The target was a bacterial 50S ribosomal protein L11 methyltransferase, or one domain of it. Its binding site lay mainly across helices and loops, with aromatic side chains flanked by charged ones. Every structure and binding outcome described here came from computation, and none from measurement.

The target sequence was: MTEPRAFVREHTRLSPVPLVPEILLHQAEEAIALWERTEVSSPGRQAPPFWGFAWAGGQALARYVLDNPALVSGRGVLDLAAGSGLVAIAAAKAGAAPVTAVDIDPLSLAAVAANASANAVAVTAVERDILDDPPDTEVLLTGGAVLAGDVFYSREMARRVMSYLRRAAAGGAKVLVGDPGRAYLPRSGLREVATYDVPVVATLEDAAVKHTTVWQVPAE

The starting binder, a 68-residue miniprotein, was: MRKFVIGKIDTEGMTADEVEEAALEAAKERVGEEDWEDYVNDPDYEVVVDFYDLGGDLYIVVTIEKRD

Co-folded model of the target and the binder:
């Protein structure tokens, strides 16, 4: 397989994020085509190439953070299941420090590094499954935030993520999620804090807008 | 090992159970009914359907592989 950073540069183009034009991301044009290319270079079962796109939940969450910098300014932030790093980059632009982006996909880490560089911000990318770990100490010590966009893509992921997020909130972290209403988005235990009409690439038509909500996981 | 990738299945307004049912039906259709039945009933093979809700679009991977 091509070196991960070279793979990201070769299969994407740097462009502004529609709802968050302050941020540039290395984005692919079509998800299925990108996924097929990653399948060729890696045997076995592969997750979707989340890192190559600005998904609706991440865009909404990034917009919310940039519009409300007091949430994160001067504090530690963890971007959980970071994908492209869009949310991490927004947090860094809003004054968060340190900012850590966590994902299990090594291509996601390469994308985070390339995207952070393109936006002249510092983001630490970590390849790790942290969902069974204690909540992030740096976030808790600084009164910071755990941010998660578009993480409710499967039943098991939704369950594991919500367990982590609830423990982080119980420990005192601000916990925010962004999602356009996926089937696995929890029906309770979330407080709506903002909504956005997010432009996305249509799967069946040329254009679509996703009504996307930013939710808070309350301390309980 | 045989692998099938399926995308662009609209999940707007579906419940979690409906998404899972749609994923299974798409997998059966893509593999073909005769092949599906042959592999599912063959103790030497395992058929696995993985799928991901991408926010109104379902992405599915079907893997057929020989058991250990």

At the outset, binder Tyr52, Leu54, Tyr59 and Val61 covered a hydrophobic patch that included target Ile32, Trp35, Pro48, Phe50 and Trp55. Binder Asp53, in the second strand, paired its backbone with that of target Tyr153, while the first helix met target Arg155 and Tyr184. Each mutant was compared with the parent sequence, meaning the best design at that point.

The binder bearing Val48 to Ile and Leu54 to Met was predicted to engage the target about as tightly as the parent sequence did. In the second strand, Ile48 rested against target Arg45, which valine had only grazed. Loop residue Met54 stayed on target Phe50 and Trp55 but lacked leucine's backbone hydrogen bond to Arg182. Neither edit was retained.

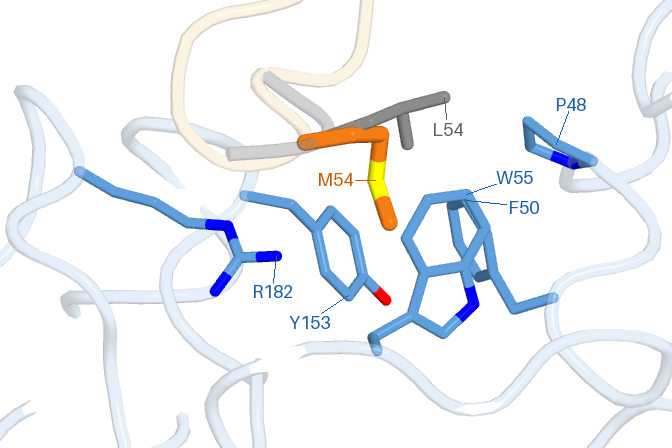
Leu54 to Met, with the old side chain in gray, the new in orange, and target residues including Phe50, Trp55 and Arg182 in blue. Here and below, any dashes link polar atoms that lie close in one sampled model; the description keeps to bonds found in a majority of the models.

The mutant with Val48 to Tyr and Asp53 to Gln was expected to bind far less avidly than the parent sequence, and could not be placed reliably. Asp53 had made hydrogen bonds with target Tyr153, Arg182 and Ala183. A longer side chain may have upset that network, although the bulky tyrosine could also have been responsible.

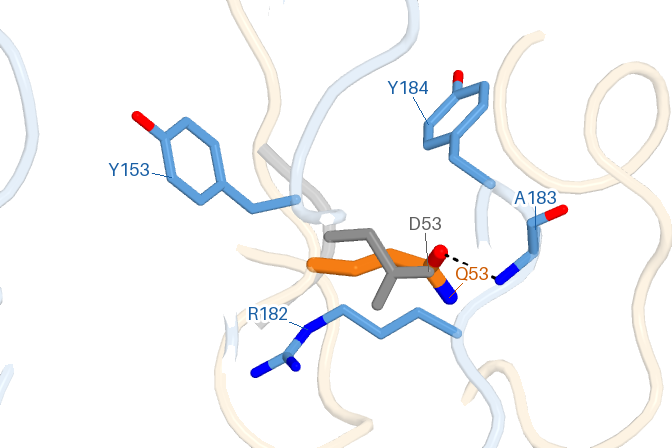
Asp53 to Gln beside target Tyr153, Arg182, Ala183 and Tyr184.

Changing Asp50 to Leu and Gly55 to Asn seemed to hurt predicted binding severely, leaving no dependable model of the complex. Leucine could not preserve the salt bridge to target Arg45. Gly55, whose backbone had bonded to target Lys210, may also have allowed a loop shape less accessible to other residues.

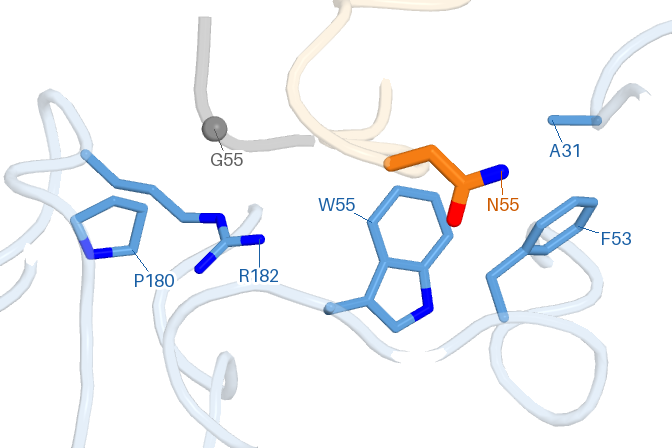
Gly55 to Asn, laid onto the parent's pose, near target Trp55, Pro180 and Arg182.

The variant with Lys8 to Arg and Met14 to Ile showed reduced binding in the prediction. In the first strand, Arg8 settled against target Leu204, which lysine had scarcely reached, while loop position 14 still only brushed target Ala183. These contacts did not explain the decline.

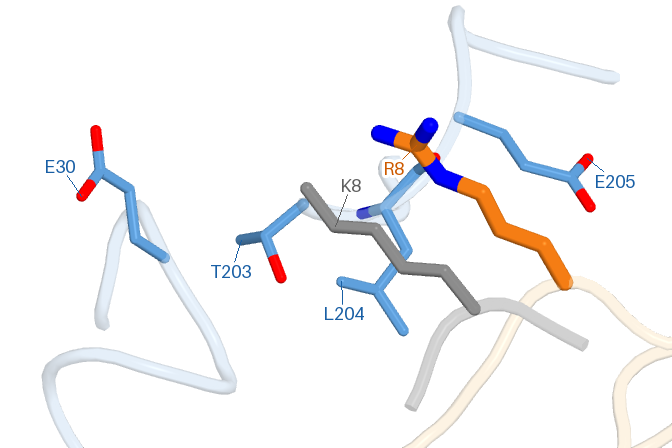
Lys8 to Arg near target Glu30, Thr203, Leu204 and Glu205.

With Asp50 to Tyr and Tyr52 to Ile included, the binder was predicted to underperform the parent sequence. It adopted a different pose, in which Tyr50 gave up the salt bridge to target Arg45 and met Trp35, Pro48 and Tyr153, the former partners of binder Tyr52. Ile52 lay against target Trp35, Pro48 and Trp55. The exchange suggested that this surface favored an aromatic ring.

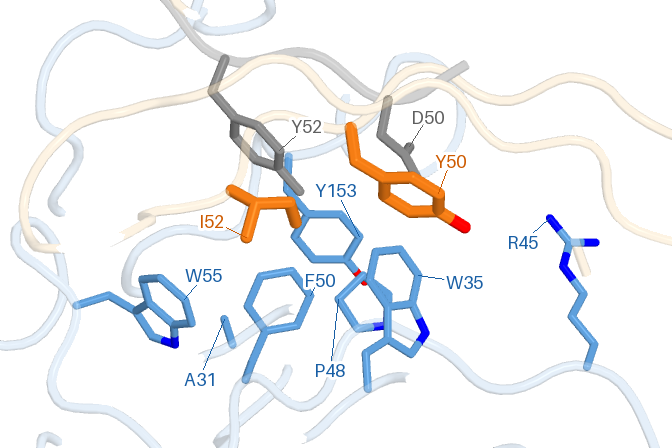
Tyr52 to Ile and Asp50 to Tyr near target Trp35, Arg45, Pro48 and Tyr153, with the old binder laid onto the new pose.

The variant with Leu54 to Met and Val61 to Met was expected to bind more tightly, and it became the parent sequence. In the third strand, Met61 kept valine's contact with target Trp35 and extended to Glu39, while Met54 still covered target Phe50 and Trp55. Since Met54 had earlier been part of a neutral pair, the added reach at position 61 was a plausible contributor, though it was not tested alone.

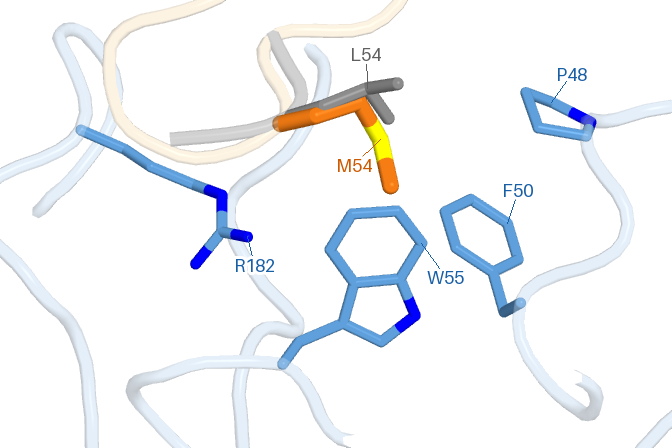
Leu54 to Met among target Pro48, Phe50, Trp55 and Arg182.

The binder bearing Lys8 to Ser and Met61 to Asn was modelled as engaging the target about as tightly as the parent sequence, which stayed in place. Ser8 lost only a marginal contact with target Glu30. Asn61 remained on target Trp35 and hydrogen-bonded to Glu39, so a polar contact may have substituted for methionine's packing.

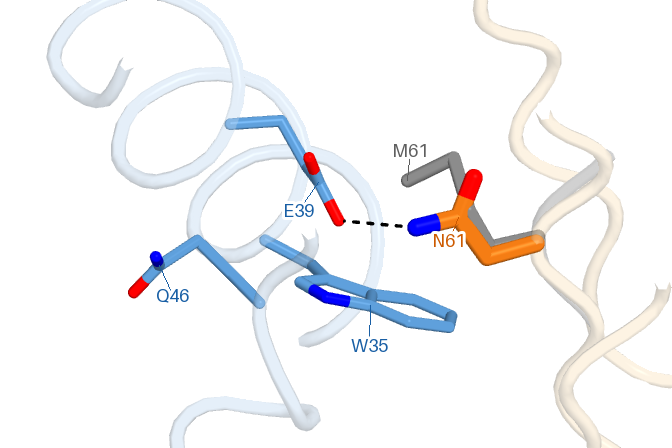
Met61 to Asn beside target Trp35, Glu39 and Gln46.

The mutant combining Glu20 to Pro, Val48 to Leu and Ile60 to Met was predicted to bind far less avidly, with no trustworthy placement. Glu20 had formed a salt bridge with target Arg155 and a hydrogen bond with Tyr184. Proline could supply neither and probably distorted the first helix, although its effect could not be separated from those of the two strand edits.

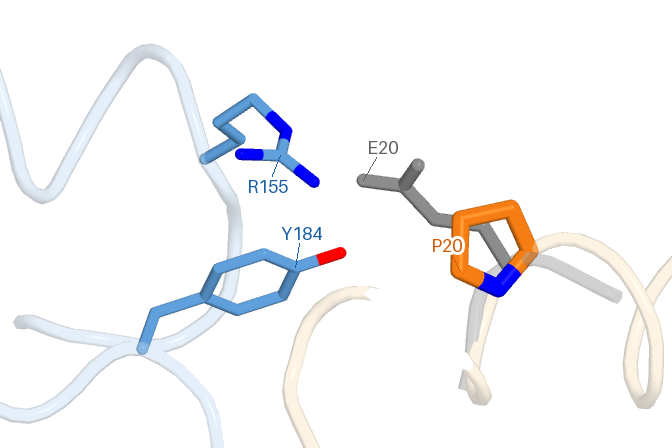
Glu20 to Pro, laid onto the parent's pose, near target Arg155 and Tyr184.

Together, Tyr52 to Leu and Gly55 to Leu appeared to do great harm to computed binding, and the binder's position became uncertain. The first edit removed a ring that had spanned target Trp35, Ala47, Pro48 and Tyr153. The second added bulk where the binder's loop bonded to target Lys210. Either could have been costly.

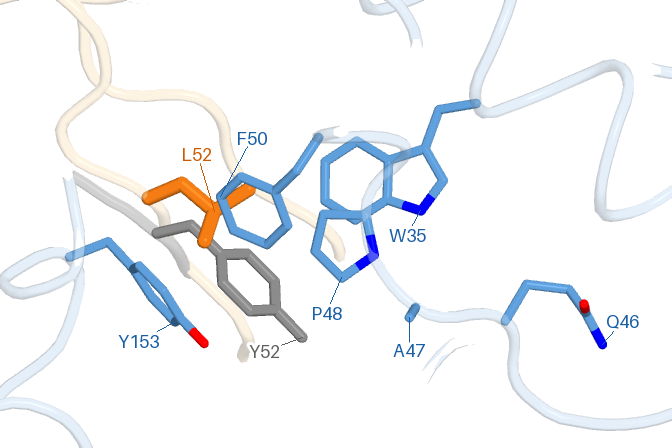
Tyr52 to Leu among target Trp35, Ala47, Pro48 and Tyr153.

The variant with Met14 to Val and Phe51 to Thr showed essentially unchanged predicted binding and was set aside. Before and after, position 14 only skimmed target Ala183, and position 51 only skimmed target Tyr153, Ser154 and Tyr184. Such peripheral positions presumably had little to lose from smaller side chains.

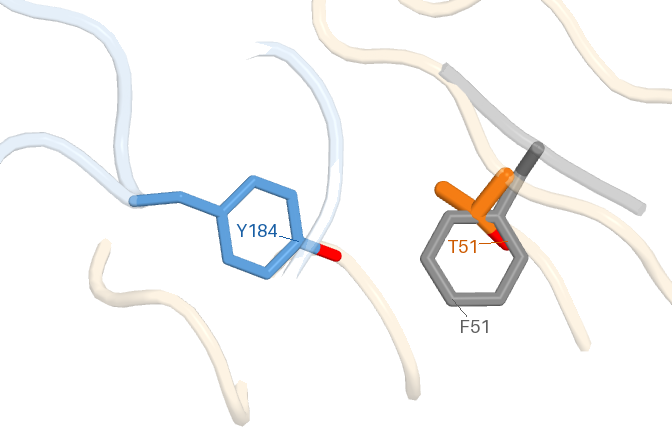
Phe51 to Thr near target Tyr184.

With Glu20 to Asp and Gly56 to Trp included, the binder was predicted to outbind the parent sequence, and both edits were carried forward. The shorter Asp20 preserved the bonds to target Arg155 and Tyr184. In the loop, Trp56 lay against target Lys210, which glycine had hardly touched. An indole ring suits lysine's long, positively charged side chain, but the gain belonged to the pair of edits.

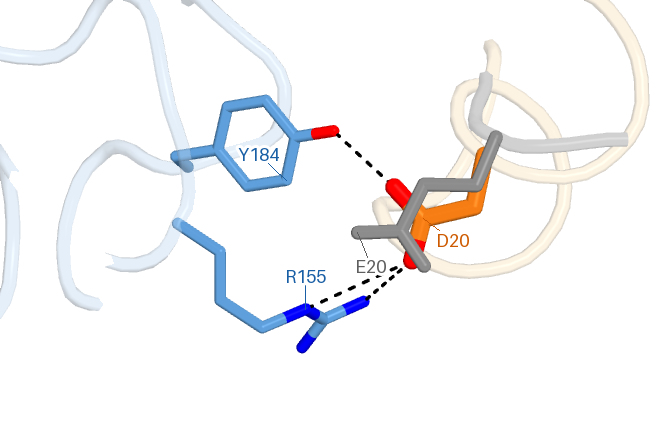
Glu20 to Asp beside target Arg155 and Tyr184.

The variant with Lys8 to Tyr and Tyr59 to Ile was expected to bind about as tightly as the parent sequence and was not adopted. Tyr8 replaced a salt bridge that lysine now made to target Glu30 with packing and hydrogen bonds along Glu30 to Ile32. Ile59 kept target Ile32, Trp35 and Pro48 but lost Ala31, and binder Trp56 no longer rested on target Lys210. Gains and losses may have cancelled.

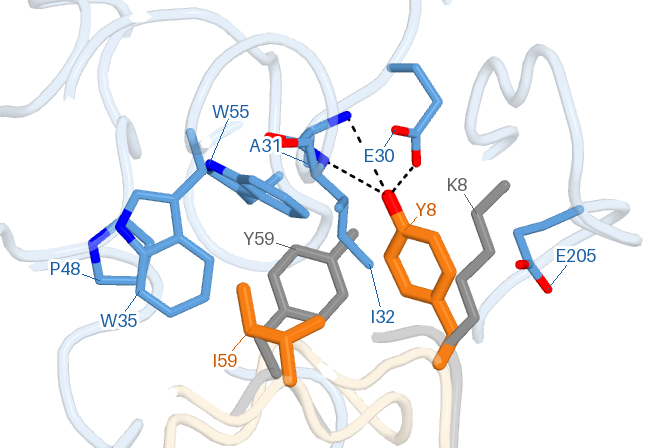
Tyr59 to Ile and Lys8 to Tyr near target Glu30, Ala31, Ile32 and Trp35.

The binder bearing Lys8 to Met and Ala16 to Leu was predicted to engage the target far less tightly. Met8 lost the salt bridge to target Glu30. Leu16 reached target Ala183 as well as Tyr184, but binder Asp17 lost its bridge to target Arg155, and binder Val19 its contact with Ala183. The larger side chain may have wedged the first helix away.

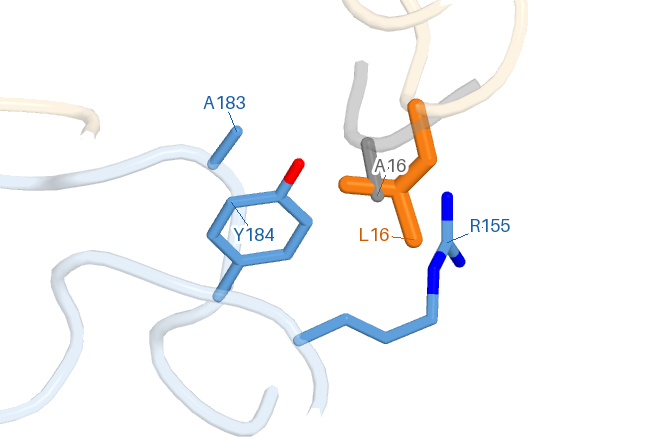
Ala16 to Leu beside target Arg155, Ala183 and Tyr184.

The mutant with Asp17 to Pro and Asp53 to Pro was computed to bind far less avidly, and no reliable complex emerged. Pro17 removed a charged partner of target Arg155. Pro53, with its constrained backbone and no amide hydrogen, was probably ill suited to a strand position that had bonded to target Tyr153 and Arg182 through its main chain.

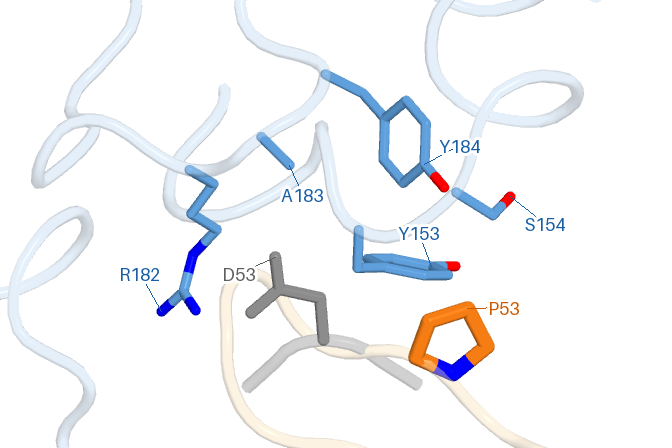
Asp53 to Pro among target Tyr153, Arg182, Ala183 and Tyr184.

Changing Lys3 to Asn and Met54 to Trp seemed to weaken predicted binding greatly. Asn3 offered target Glu39 a hydrogen bond in place of a salt bridge, and no longer bonded to Gly44. Trp54 added contacts with target Ala31 and Pro49 but lost the backbone bond to Arg182 that methionine made in this parent. Its ring may have been too large to leave the loop well seated.

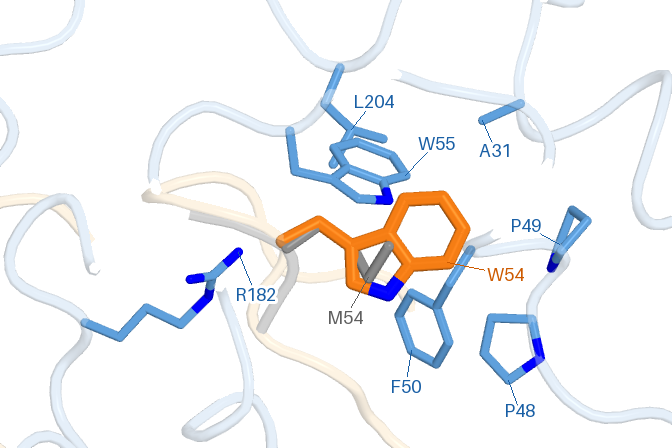
Met54 to Trp among target Ala31, Pro48, Pro49, Phe50, Trp55 and Arg182.

The variant with Val5 to Tyr, Asp53 to Glu and Met54 to Trp showed sharply reduced binding in the model. Tyr5 retained valine's partners, whereas Glu53 stopped packing against target Tyr153 and Tyr184. Trp54 again lacked the bond to target Arg182, and binder Gly55 lost its bond to target Lys210, consistent with a crowded loop.

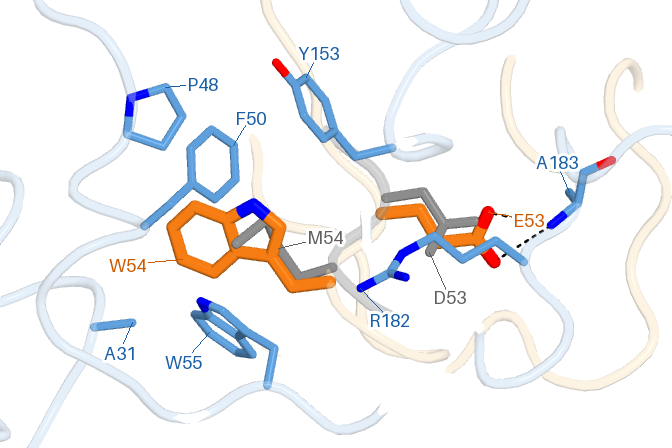
Met54 to Trp and Asp53 to Glu near target Phe50, Trp55, Tyr153 and Arg182.

With Lys3 to Glu, Val48 to Leu and Tyr59 to His included, the binder was predicted to fall short of the parent sequence. Glu3 placed a negative charge beside target Glu39, probably turning attraction into repulsion. The smaller His59 lost target Ala31 and Pro48, while Leu48 maintained contact with target Arg45.

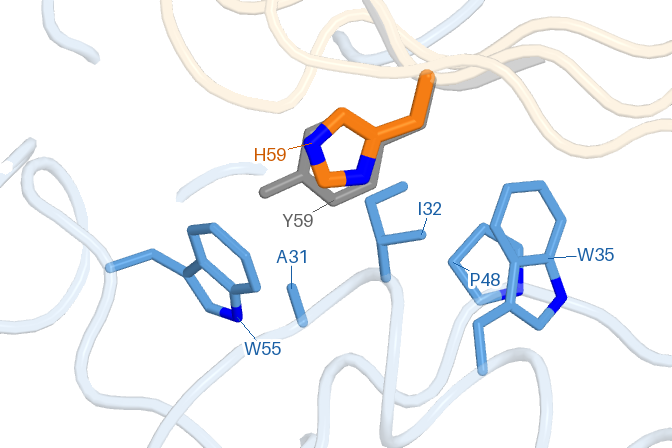
Tyr59 to His near target Ala31, Ile32, Trp35 and Pro48.

The variant with Arg30 to Leu, Val40 to Ala and Val48 to Ile was expected to bind more tightly, and all three edits were kept. Binder helix positions 30 and 40 made no persistent target contact before or after, and Ile48, like valine in this parent, lay on target Arg45. The first strand's contacts shifted, however: binder Arg2 took over from Lys3 in bridging to target Glu39, and binder Phe4 met target Glu36 and Glu39. Contacts at the edited positions did not explain the gain, which may have been indirect.

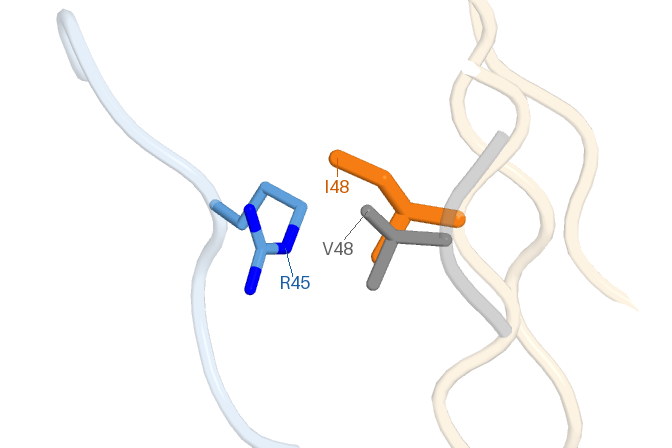
Val48 to Ile beside target Arg45.

This mutant was the best design overall, with a confidently modelled interface and far better predicted binding than the start. It carried Glu20 to Asp, Arg30 to Leu, Val40 to Ala, Val48 to Ile, Leu54 to Met, Gly56 to Trp and Val61 to Met.

Its sequence was: MRKFVIGKIDTEGMTADEVDEAALEAAKELVGEEDWEDYANDPDYEVIVDFYDMGWDLYIMVTIEKRD

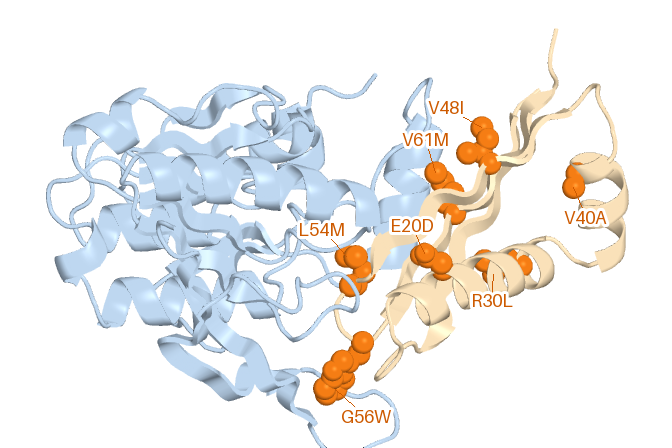
The final complex, with the target in pale blue, the binder in pale orange and the side chains that differ from the start as orange spheres.

Taken together, the predictions favored a binder that covered the patch around target Trp35 with an aromatic ring at position 52, tyrosine or isoleucine at 59, and a side chain at 61 able to reach target Glu39. Methionine or leucine at 54 suited target Phe50 and Trp55, and tryptophan at 56 lay along target Ala208, Val209 and Lys210 in the best design. Binder Asp53 and Gly55 were present in every favored design. Around this core, the predictions favored complementary charges: acids at binder positions 17 and 20 for target Arg155, an acid at 50 for target Arg45, and a basic residue early in the first strand for target Glu39.

The predictions disfavored proline in the contacting helix or strand, a longer side chain at 53, added bulk at 16 or 55, tryptophan at 54, and an acid facing target Glu39. Because edits always came in combination, each preference remained an inference, but extra packing repeatedly failed to help when a hydrogen bond or salt bridge was lost alongside it.